Student: The target is a helix-turn-helix DNA binding protein: MAENMHTHAARDDGEDLLTTTEAASLVRISRSTLFRAVEAGKITPLRTPGGHFRFRRSDVLAMLKVGA

The starting antibody Fv, numbered sequentially along each chain, is: VH: QVKLVQSGAEVKKPGASVKVSCKASGYTLTDHHIAWVRQAPGQGLEWIGEIDPKKGETNYAQKFQGRATMTADTSTSTVYMELSSLRSEDTAVYYCARQSRFFNYLRVWGQGTTVTVSS VL: DIQMTQSPSSLSASVGDRVTITCQASQDIEFLLNWYQQKPGKAPKLLIYYADILQSGVPSRFSGSGSGTDYTFTISSLQPEDIATYYCQQSFRTPYTFGGGTKVEIK

Structure prediction before any mutation:
């Protein structure tokens, strides 16, 4: 049943990385709220070679389960 | 309380070196980078460089590359900045400041160390 | 290096006035723009980080805004204790450069 021949499966795409704006929009919070979460250690951003912040989609979604 | 306490004022001749200390208390030194910033009389703020006290890694502004040397002694919770080949233009107040972990803003500042280079 | 152009270099205003200072970066700094206050003989004090986040204990008359290359610092109602020099700083990429400063005086 599994046919996994396609070049897409062989690509090294990694997990999609969200910009600050995309990450905040995904979970419907402000940019400032996202950065406060970074400061609190609730999410850890990545930085591109150019210095821009990126967030793993899975990390952003996991924040929805934090706090209570 | 988080504090950065710097060594006292220095008077130096051109061509000499100066080494300024910055002692951290109230937090674990290795949790944050320490930046060094100077201010010549009547002038603005100038970022010199930073040190990661955990790894000993440094970044210097190009203007100071080769003249500035930053080191850390984790056993005494102290960082040092040494500036060599001093000129009169190096006369300034030198500050250490603690960088935030992710956004690199400078929340906690030392009191400043005046370095005077008499020409 | 990222150049920070801060305007004006000085200003004079009355108590109660709205004061606006601008800072322009030579490239996009993604909101990594901080504002400091410095009084004579003292170390700088952080007021605002990440463009618009007010540091704890800082009065609400201080605010920041902006994006990309253009950032603004505002004192909504100038008080006598706000006499100081104000600096912007980008913390996007080393060297983390400062603007030239704005000296604020009371008429």
């Amino acid at each position: 049943m599994a046919e996994n021949m396609h070049t897409h499966a062989a690509r090294d795409d990694g997990e999609d990385l969200l910009t600050t704006t995309e990450a905040a929009s995904l979970v419907r919070i402000s940019r400032s709220t996202l950065f406060r979460a970074v400061e609190a250690g609730k999410i850890t951003p990545l930085r591109t070679p150019g210095g821009h912040f990126r967030f793993r989609r899975s990390d952003v979604l996991a924040m929805l389960k934090v706090g209570a | 309380q988080v504090k950065l306490v710097q060594s006292g004022a220095e008077v130096k001749k051109p061509g000499a070196s100066v080494k300024v200390s910055c002692k951290a208390s109230g937090y674990t030194l290795t949790d944050h980078h320490i930046a060094w910033v100077r201010q010549a009389p009547g002038q603005g703020l100038e970022w010199i460089g930073e040190i990661d006290p955990k790894k000993g890694e440094t970044n210097y502004a190009q203007k100071f590359q080769g003249r500035a040397t930053m080191t850390a002694d984790t056993s005494t919770s102290t960082v040092y900045m040494e500036l060599s080949s001093l000129r009169s233009e190096d006369t300034a107040v030198y500050y250490c400041a603690r960088q935030s972990r992710f956004f690199n803003y400078l929340r906690v500042w030392g009191q400043g160390t005046t370095v005077t280079v008499s020409s | 290096d990222i150049q920070m152009t801060q305007s004006p270099s000085s200003l004079s205003a009355s108590v109660g006035d709205r004061v606006t200072i601008t800072c322009q970066a030579s490239q996009d700094i993604e909101f990594l723009l901080n504002w400091y206050q410095q009084k004579p003989g003292k170390a700088p004090k952080l007021l605002i980080y990440y463009a618009d986040i007010l540091q704890s204990g800082v009065p609400s008359r201080f605010s920041g805004s902006g994006s990309g290359t253009d950032y603004t610092f505002t004192i909504s109602s100038l008080q006598p204790e706000d006499i100081a020099t104000y600096y912007c700083q980008q913390s996007f990429r080393t060297p983390y450069t400062f603007g030239g400063g704005t000296k604020v005086e009371i008429k």

Where do they meet?

Tutor: On the target's helical residues Arg31, Phe35, Val38 and Glu39, and a strand-and-loop patch from Arg47 to Phe53. Heavy CDR-H3 and all three light CDRs reach in. All structures and binding changes here are computed, not measured. Each design is compared with its parent, the best so far.

Student: Heavy Phe102 touches target Val38, light Leu32 touches Phe53, and light Ile53 touches Ser32. Would heavy F102H with light L32Y/I53V be an upgrade?

Tutor: No, a large predicted downgrade. No reliable pose emerges, so contacts can't identify the cause.

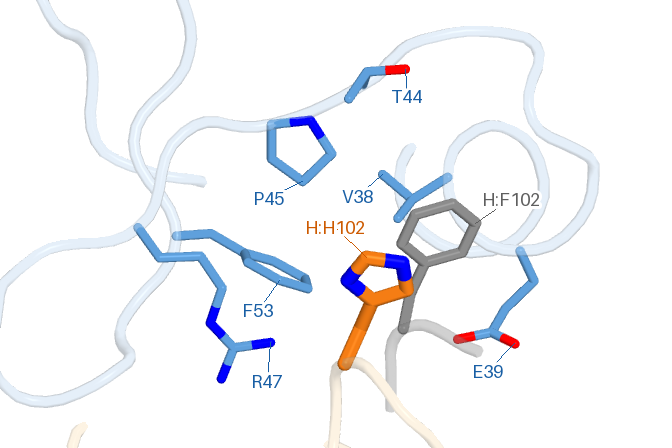
Heavy F102H near target Val38, Pro45 and Phe53, with the old side chain gray, the new orange and target residues blue. These views use one predicted model apiece and draw its polar contacts as dashes; the text goes by what most predictions agree on, which may be fewer bonds.

Student: Heavy Phe103 lies against target Phe35, Val38, Glu39 and Phe53, heavy Tyr105 hydrogen-bonds to Glu39, and heavy Arg107 has no steady partner. Which way does binding move with heavy F103I/Y105S/R107K?

Tutor: The prediction stays about flat, so the parent stays. Ile103 keeps only Phe35, and Ser105 and Lys107 make no lasting contact. The pose shifts and heavy Phe102 reaches target Phe53, perhaps compensating.

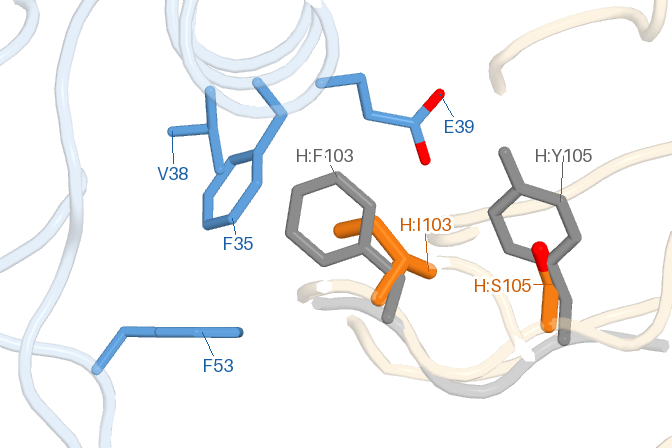
Heavy F103I/Y105S with target Phe35, Val38, Glu39 and Phe53.

Student: How do heavy N104H and light L32P/Y50S affect recognition? Asn104 has no steady contact, Leu32 touches target Phe53, and Tyr50 touches Arg31 and Phe35.

Tutor: Predicted recognition is essentially unchanged, and nothing is kept. His104 grazes target Arg47 and Pro32 loses contact, while Ser50 retains Phe35 and a backbone hydrogen bond to Arg31. In the shifted pose, light Phe31 meets Phe35 and light Tyr49 bonds to Glu39, possibly offsetting the losses.

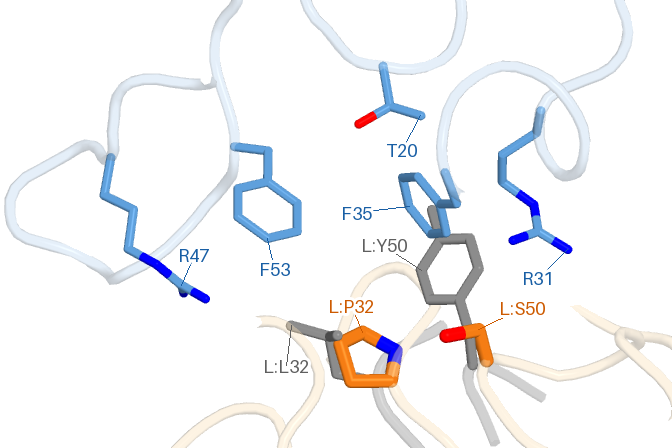
Light L32P/Y50S with target Arg31, Phe35 and Phe53.

Student: Light Phe31, in CDR-L1, rests on target Arg31. How does light F31L compare?

Tutor: It is predicted to underperform badly, with no dependable pose. In this parent, a flat ring may suit arginine's flat, charged tip better than leucine does.

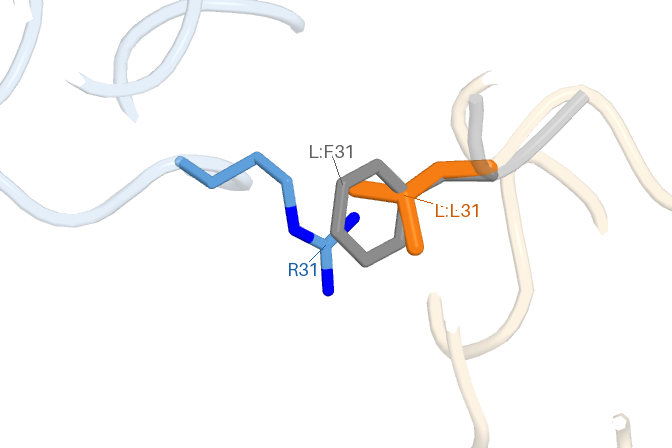
Light F31L beside target Arg31, overlaid on the parent's pose.

Student: Does heavy F102H/Y105H with light E30V make a stronger partner? Phe102 touches target Val38, Tyr105 bonds to Glu39, and Glu30 bonds to His52.

Tutor: Yes, a stronger predicted partner, and the new parent. The pose shifts: His102 contacts target Met1, Val38, Pro45 and Phe53, His105 keeps the Glu39 bond, and Val30 sits against Gly51 and His52. Heavy Arg101 and Arg107 engage Glu39, while light Phe31 and Tyr50 stop packing against Arg31. Broader packing and better pairing of Glu39 may explain the gain, but no single mutation can be credited.

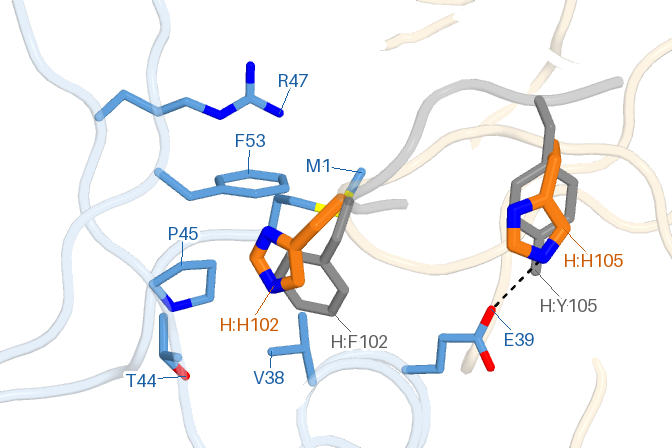
Heavy F102H/Y105H with target Val38, Glu39, Pro45 and Phe53.

Student: Would heavy F103S with light S56H/F92G be an upgrade? Phe103 covers target Phe35, Val38, Glu39 and Phe53, Ser56 grazes Arg36, and Phe92 brushes Arg47, Gly50 and Gly51.

Tutor: No, a steep predicted downgrade, without a trustworthy pose. Small, polar serine could leave that hydrophobic patch uncovered, where isoleucine was tolerated, though the light mutations may contribute.

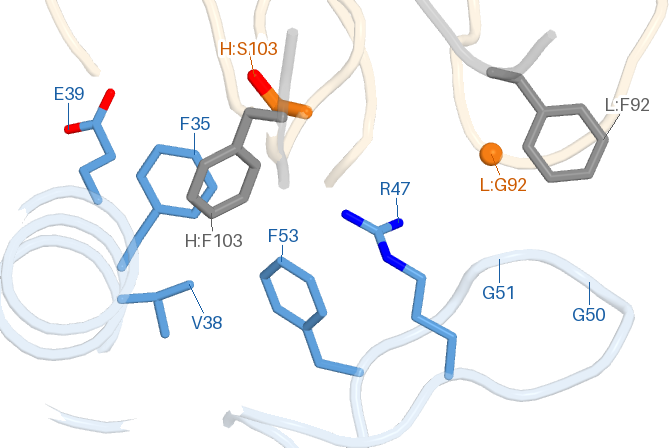
Heavy F103S and light F92G with target Phe35, Val38, Gly51 and Phe53.

Student: Heavy Arg101 bonds to target Glu39's backbone, light Tyr50 covers Phe35 and Phe53, and light Ile53 touches Phe35. Where does binding go with heavy R101L and light Y50P/I53A?

Tutor: Sharply downward in the prediction, with no settled pose. Leucine can't make that side-chain bond, and proline may distort CDR-L2, but the effects are inseparable.

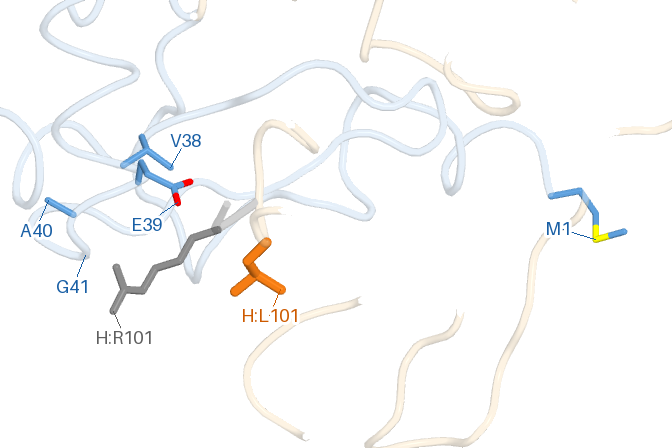
Heavy R101L near target Glu39 and Gly41.

Student: What about recognition with heavy H105R and light D52Y/F92G? His105 bonds to target Glu39, Asp52 forms a salt bridge with Arg31, and Phe92 skims the loop around Gly50.

Tutor: Predicted recognition suffers greatly, and the pose is uncertain. Tyrosine can't replace aspartate's charge, which is one possible cause.

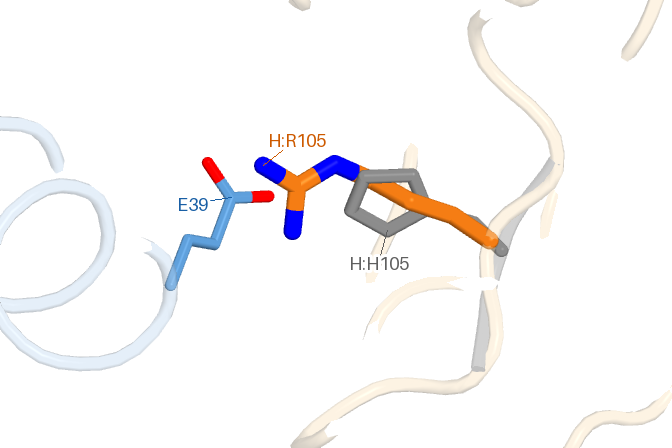
Heavy H105R beside target Glu39, overlaid on the parent's pose.

Student: Heavy His102 nestles among target Met1, Val38, Pro45 and Phe53. How does heavy H102R alone compare?

Tutor: It is expected to fall far short, and no clear pose forms. This largely nonpolar spot probably suits a compact ring better than a long, charged chain.

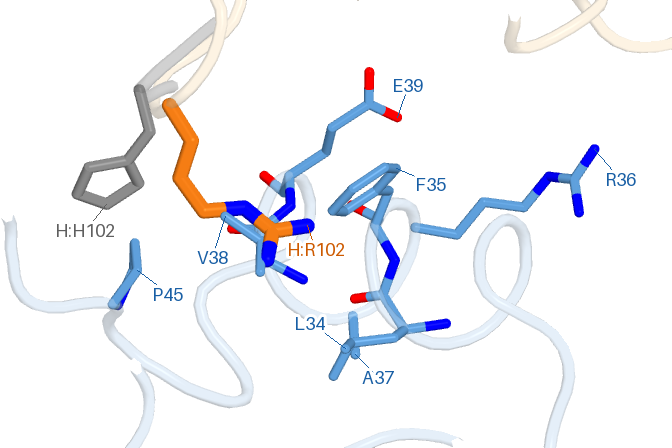
Heavy H102R near target Val38 and Pro45, overlaid on the parent's pose.

Student: Is heavy H102K with light Y50R/D52E a stronger partner? His102 occupies that spot, Tyr50 covers target Phe35 and Phe53, and Asp52 pairs with Arg31.

Tutor: No, a far weaker predicted one, lacking a reliable pose. Lysine may share arginine's problem at heavy 102, although either light mutation could also hurt.

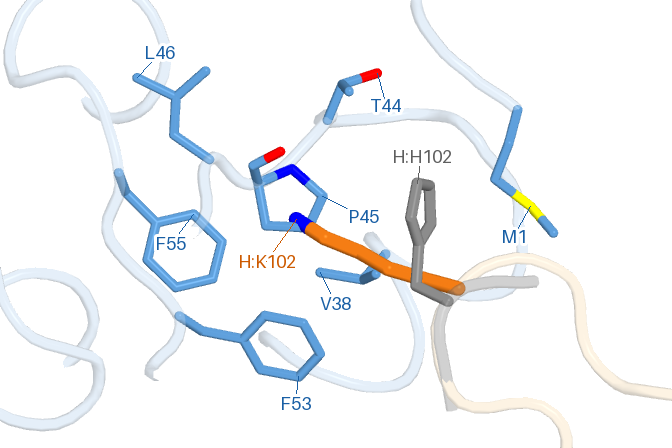
Heavy H102K near target Val38, Pro45 and Phe53, overlaid on the parent's pose.

Student: Heavy Arg101 lies against target Glu39 and Gly41, bonding to Glu39's backbone. Would heavy R101W be an upgrade?

Tutor: No, a large predicted downgrade, with the pose unresolved. Like leucine, tryptophan removes a flexible positive chain, which this parent may need near Glu39.

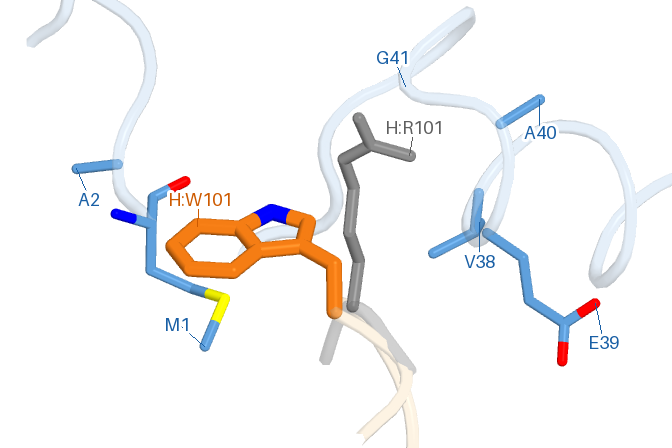
Heavy R101W near target Glu39 and Gly41, overlaid on the parent's pose.

Student: Heavy His105 hydrogen-bonds to target Glu39. Which way does heavy H105R alone move binding?

Tutor: Far downward in the model, with no convincing pose, so it could by itself explain the earlier loss alongside light D52Y/F92G. Opposite charge is evidently not enough. Since tyrosine, histidine and serine were accommodated, arginine's reach or added charge may fit poorly.

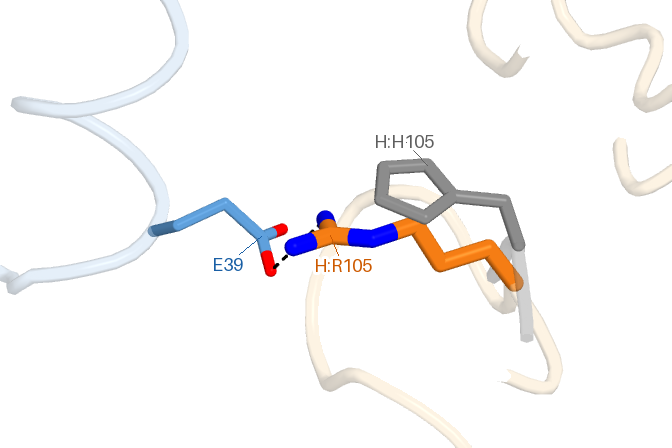
Heavy H105R beside target Glu39.

Student: Light Leu32 now only grazes target Arg47. What does light L32Y do to recognition?

Tutor: Predicted recognition improves greatly, making this the parent. Tyr32 packs against target Phe53 and hydrogen-bonds to Gly51's backbone, so ring and hydroxyl both seem useful. Heavy Arg101 and Arg107 lose their bonds to Glu39, while heavy His105 and light Tyr49 pack against it. This mutation was also in the first, poorly scoring design, so its value apparently depends on its surroundings.

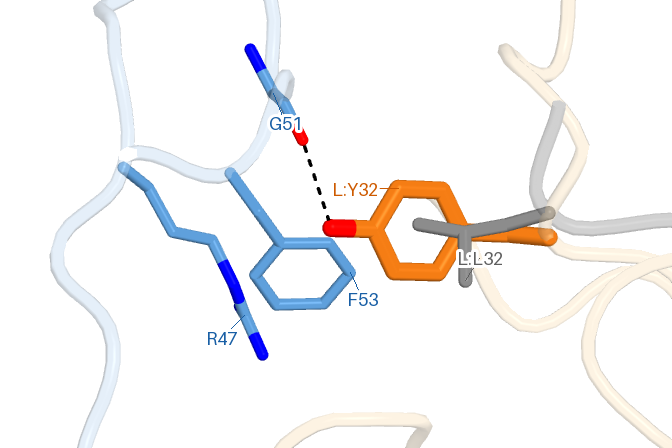
Light L32Y with target Arg47, Gly51 and Phe53.

Student: How does heavy N104G with light F31E/F92L compare? Asn104 and Phe31 have no steady contacts, and Phe92 brushes target Gly50 and Gly51.

Tutor: It is predicted to outperform the parent and replaces it. Gly104 and Glu31 make no steady contact and Leu92 only skims the target, so their own contacts don't explain the gain. Heavy Ser100 gains a bond to Glu39, perhaps because glycine lets CDR-H3 adjust. Light Phe31 had already left Arg31, which may be why it is now replaceable.

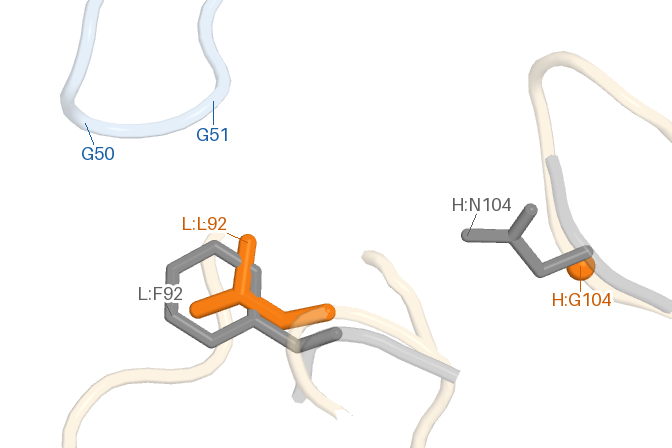
Heavy N104G and light F92L with target Gly50 and Gly51.

Student: Light Ile53 rests on target Phe35 and Arg36. Does light I53V give a stronger partner?

Tutor: No, about equivalent in the prediction, so the parent stands. Valine keeps both contacts, suggesting the extra carbon adds little.

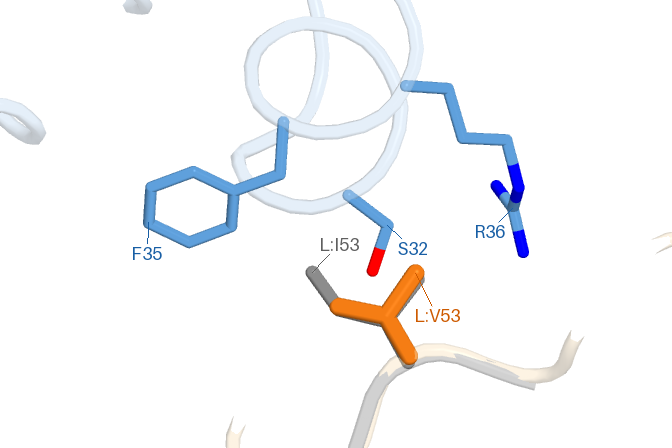
Light I53V with target Phe35 and Arg36.

Student: Would heavy R101K/R107K with light I53V be an upgrade? Arg101 now just grazes target Arg47, Arg107 has no steady partner, and Ile53 touches Phe35 and Arg36.

Tutor: No, a predicted wash, and it isn't kept. Lys101 grazes Arg47, Lys107 brushes Glu39, and Val53 holds both contacts. Preserving charge at these now peripheral heavy positions probably disturbs little.

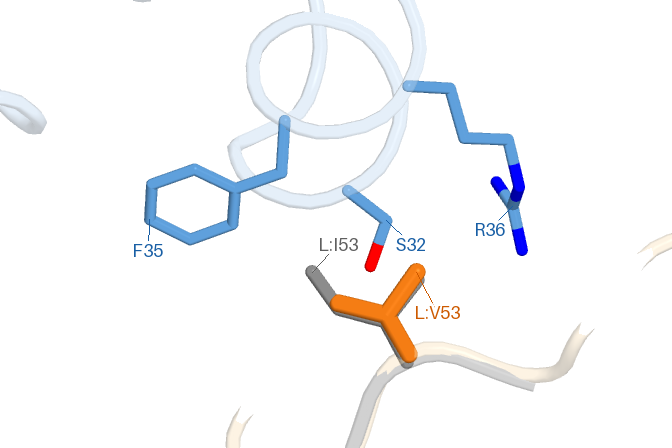
Light I53V with target Ser32, Phe35 and Arg36.

Student: Which design comes out best?

Tutor: The one with heavy F102H/N104G/Y105H and light E30V/F31E/L32Y/F92L, predicted to bind far better than the start, with a confidently modelled interface: VH: QVKLVQSGAEVKKPGASVKVSCKASGYTLTDHHIAWVRQAPGQGLEWIGEIDPKKGETNYAQKFQGRATMTADTSTSTVYMELSSLRSEDTAVYYCARQSRHFGHLRVWGQGTTVTVSS VL: DIQMTQSPSSLSASVGDRVTITCQASQDIVEYLNWYQQKPGKAPKLLIYYADILQSGVPSRFSGSGSGTDYTFTISSLQPEDIATYYCQQSLRTPYTFGGGTKVEIK

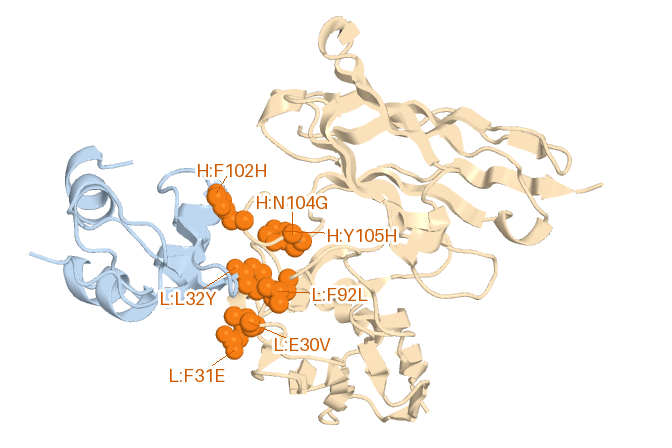
The final complex, target pale blue and binder pale orange, with side chains that differ from the start as orange spheres.

Student: So what does this target want?

Tutor: The predictions favor rings over target Phe35, Val38, Pro45 and Phe53, supplied by heavy His102, heavy Phe103 and light Tyr50. The best-supported single choice is light Tyr32, whose ring meets Phe53 and which hydrogen-bonds to Gly51 and Arg47. Around that core, they favor hydrogen-bonding partners for target Glu39 at heavy 100 and 105, aspartate at light 52 for Arg31, and small branched hydrophobes at light 30 and 53.

They disfavor arginine at heavy 102 or 105, tryptophan at heavy 101, and leucine at light 31 while that position rests on Arg31. Lysine at heavy 102, serine at heavy 103 and proline at light 50 are also suspect, though seen only in combinations.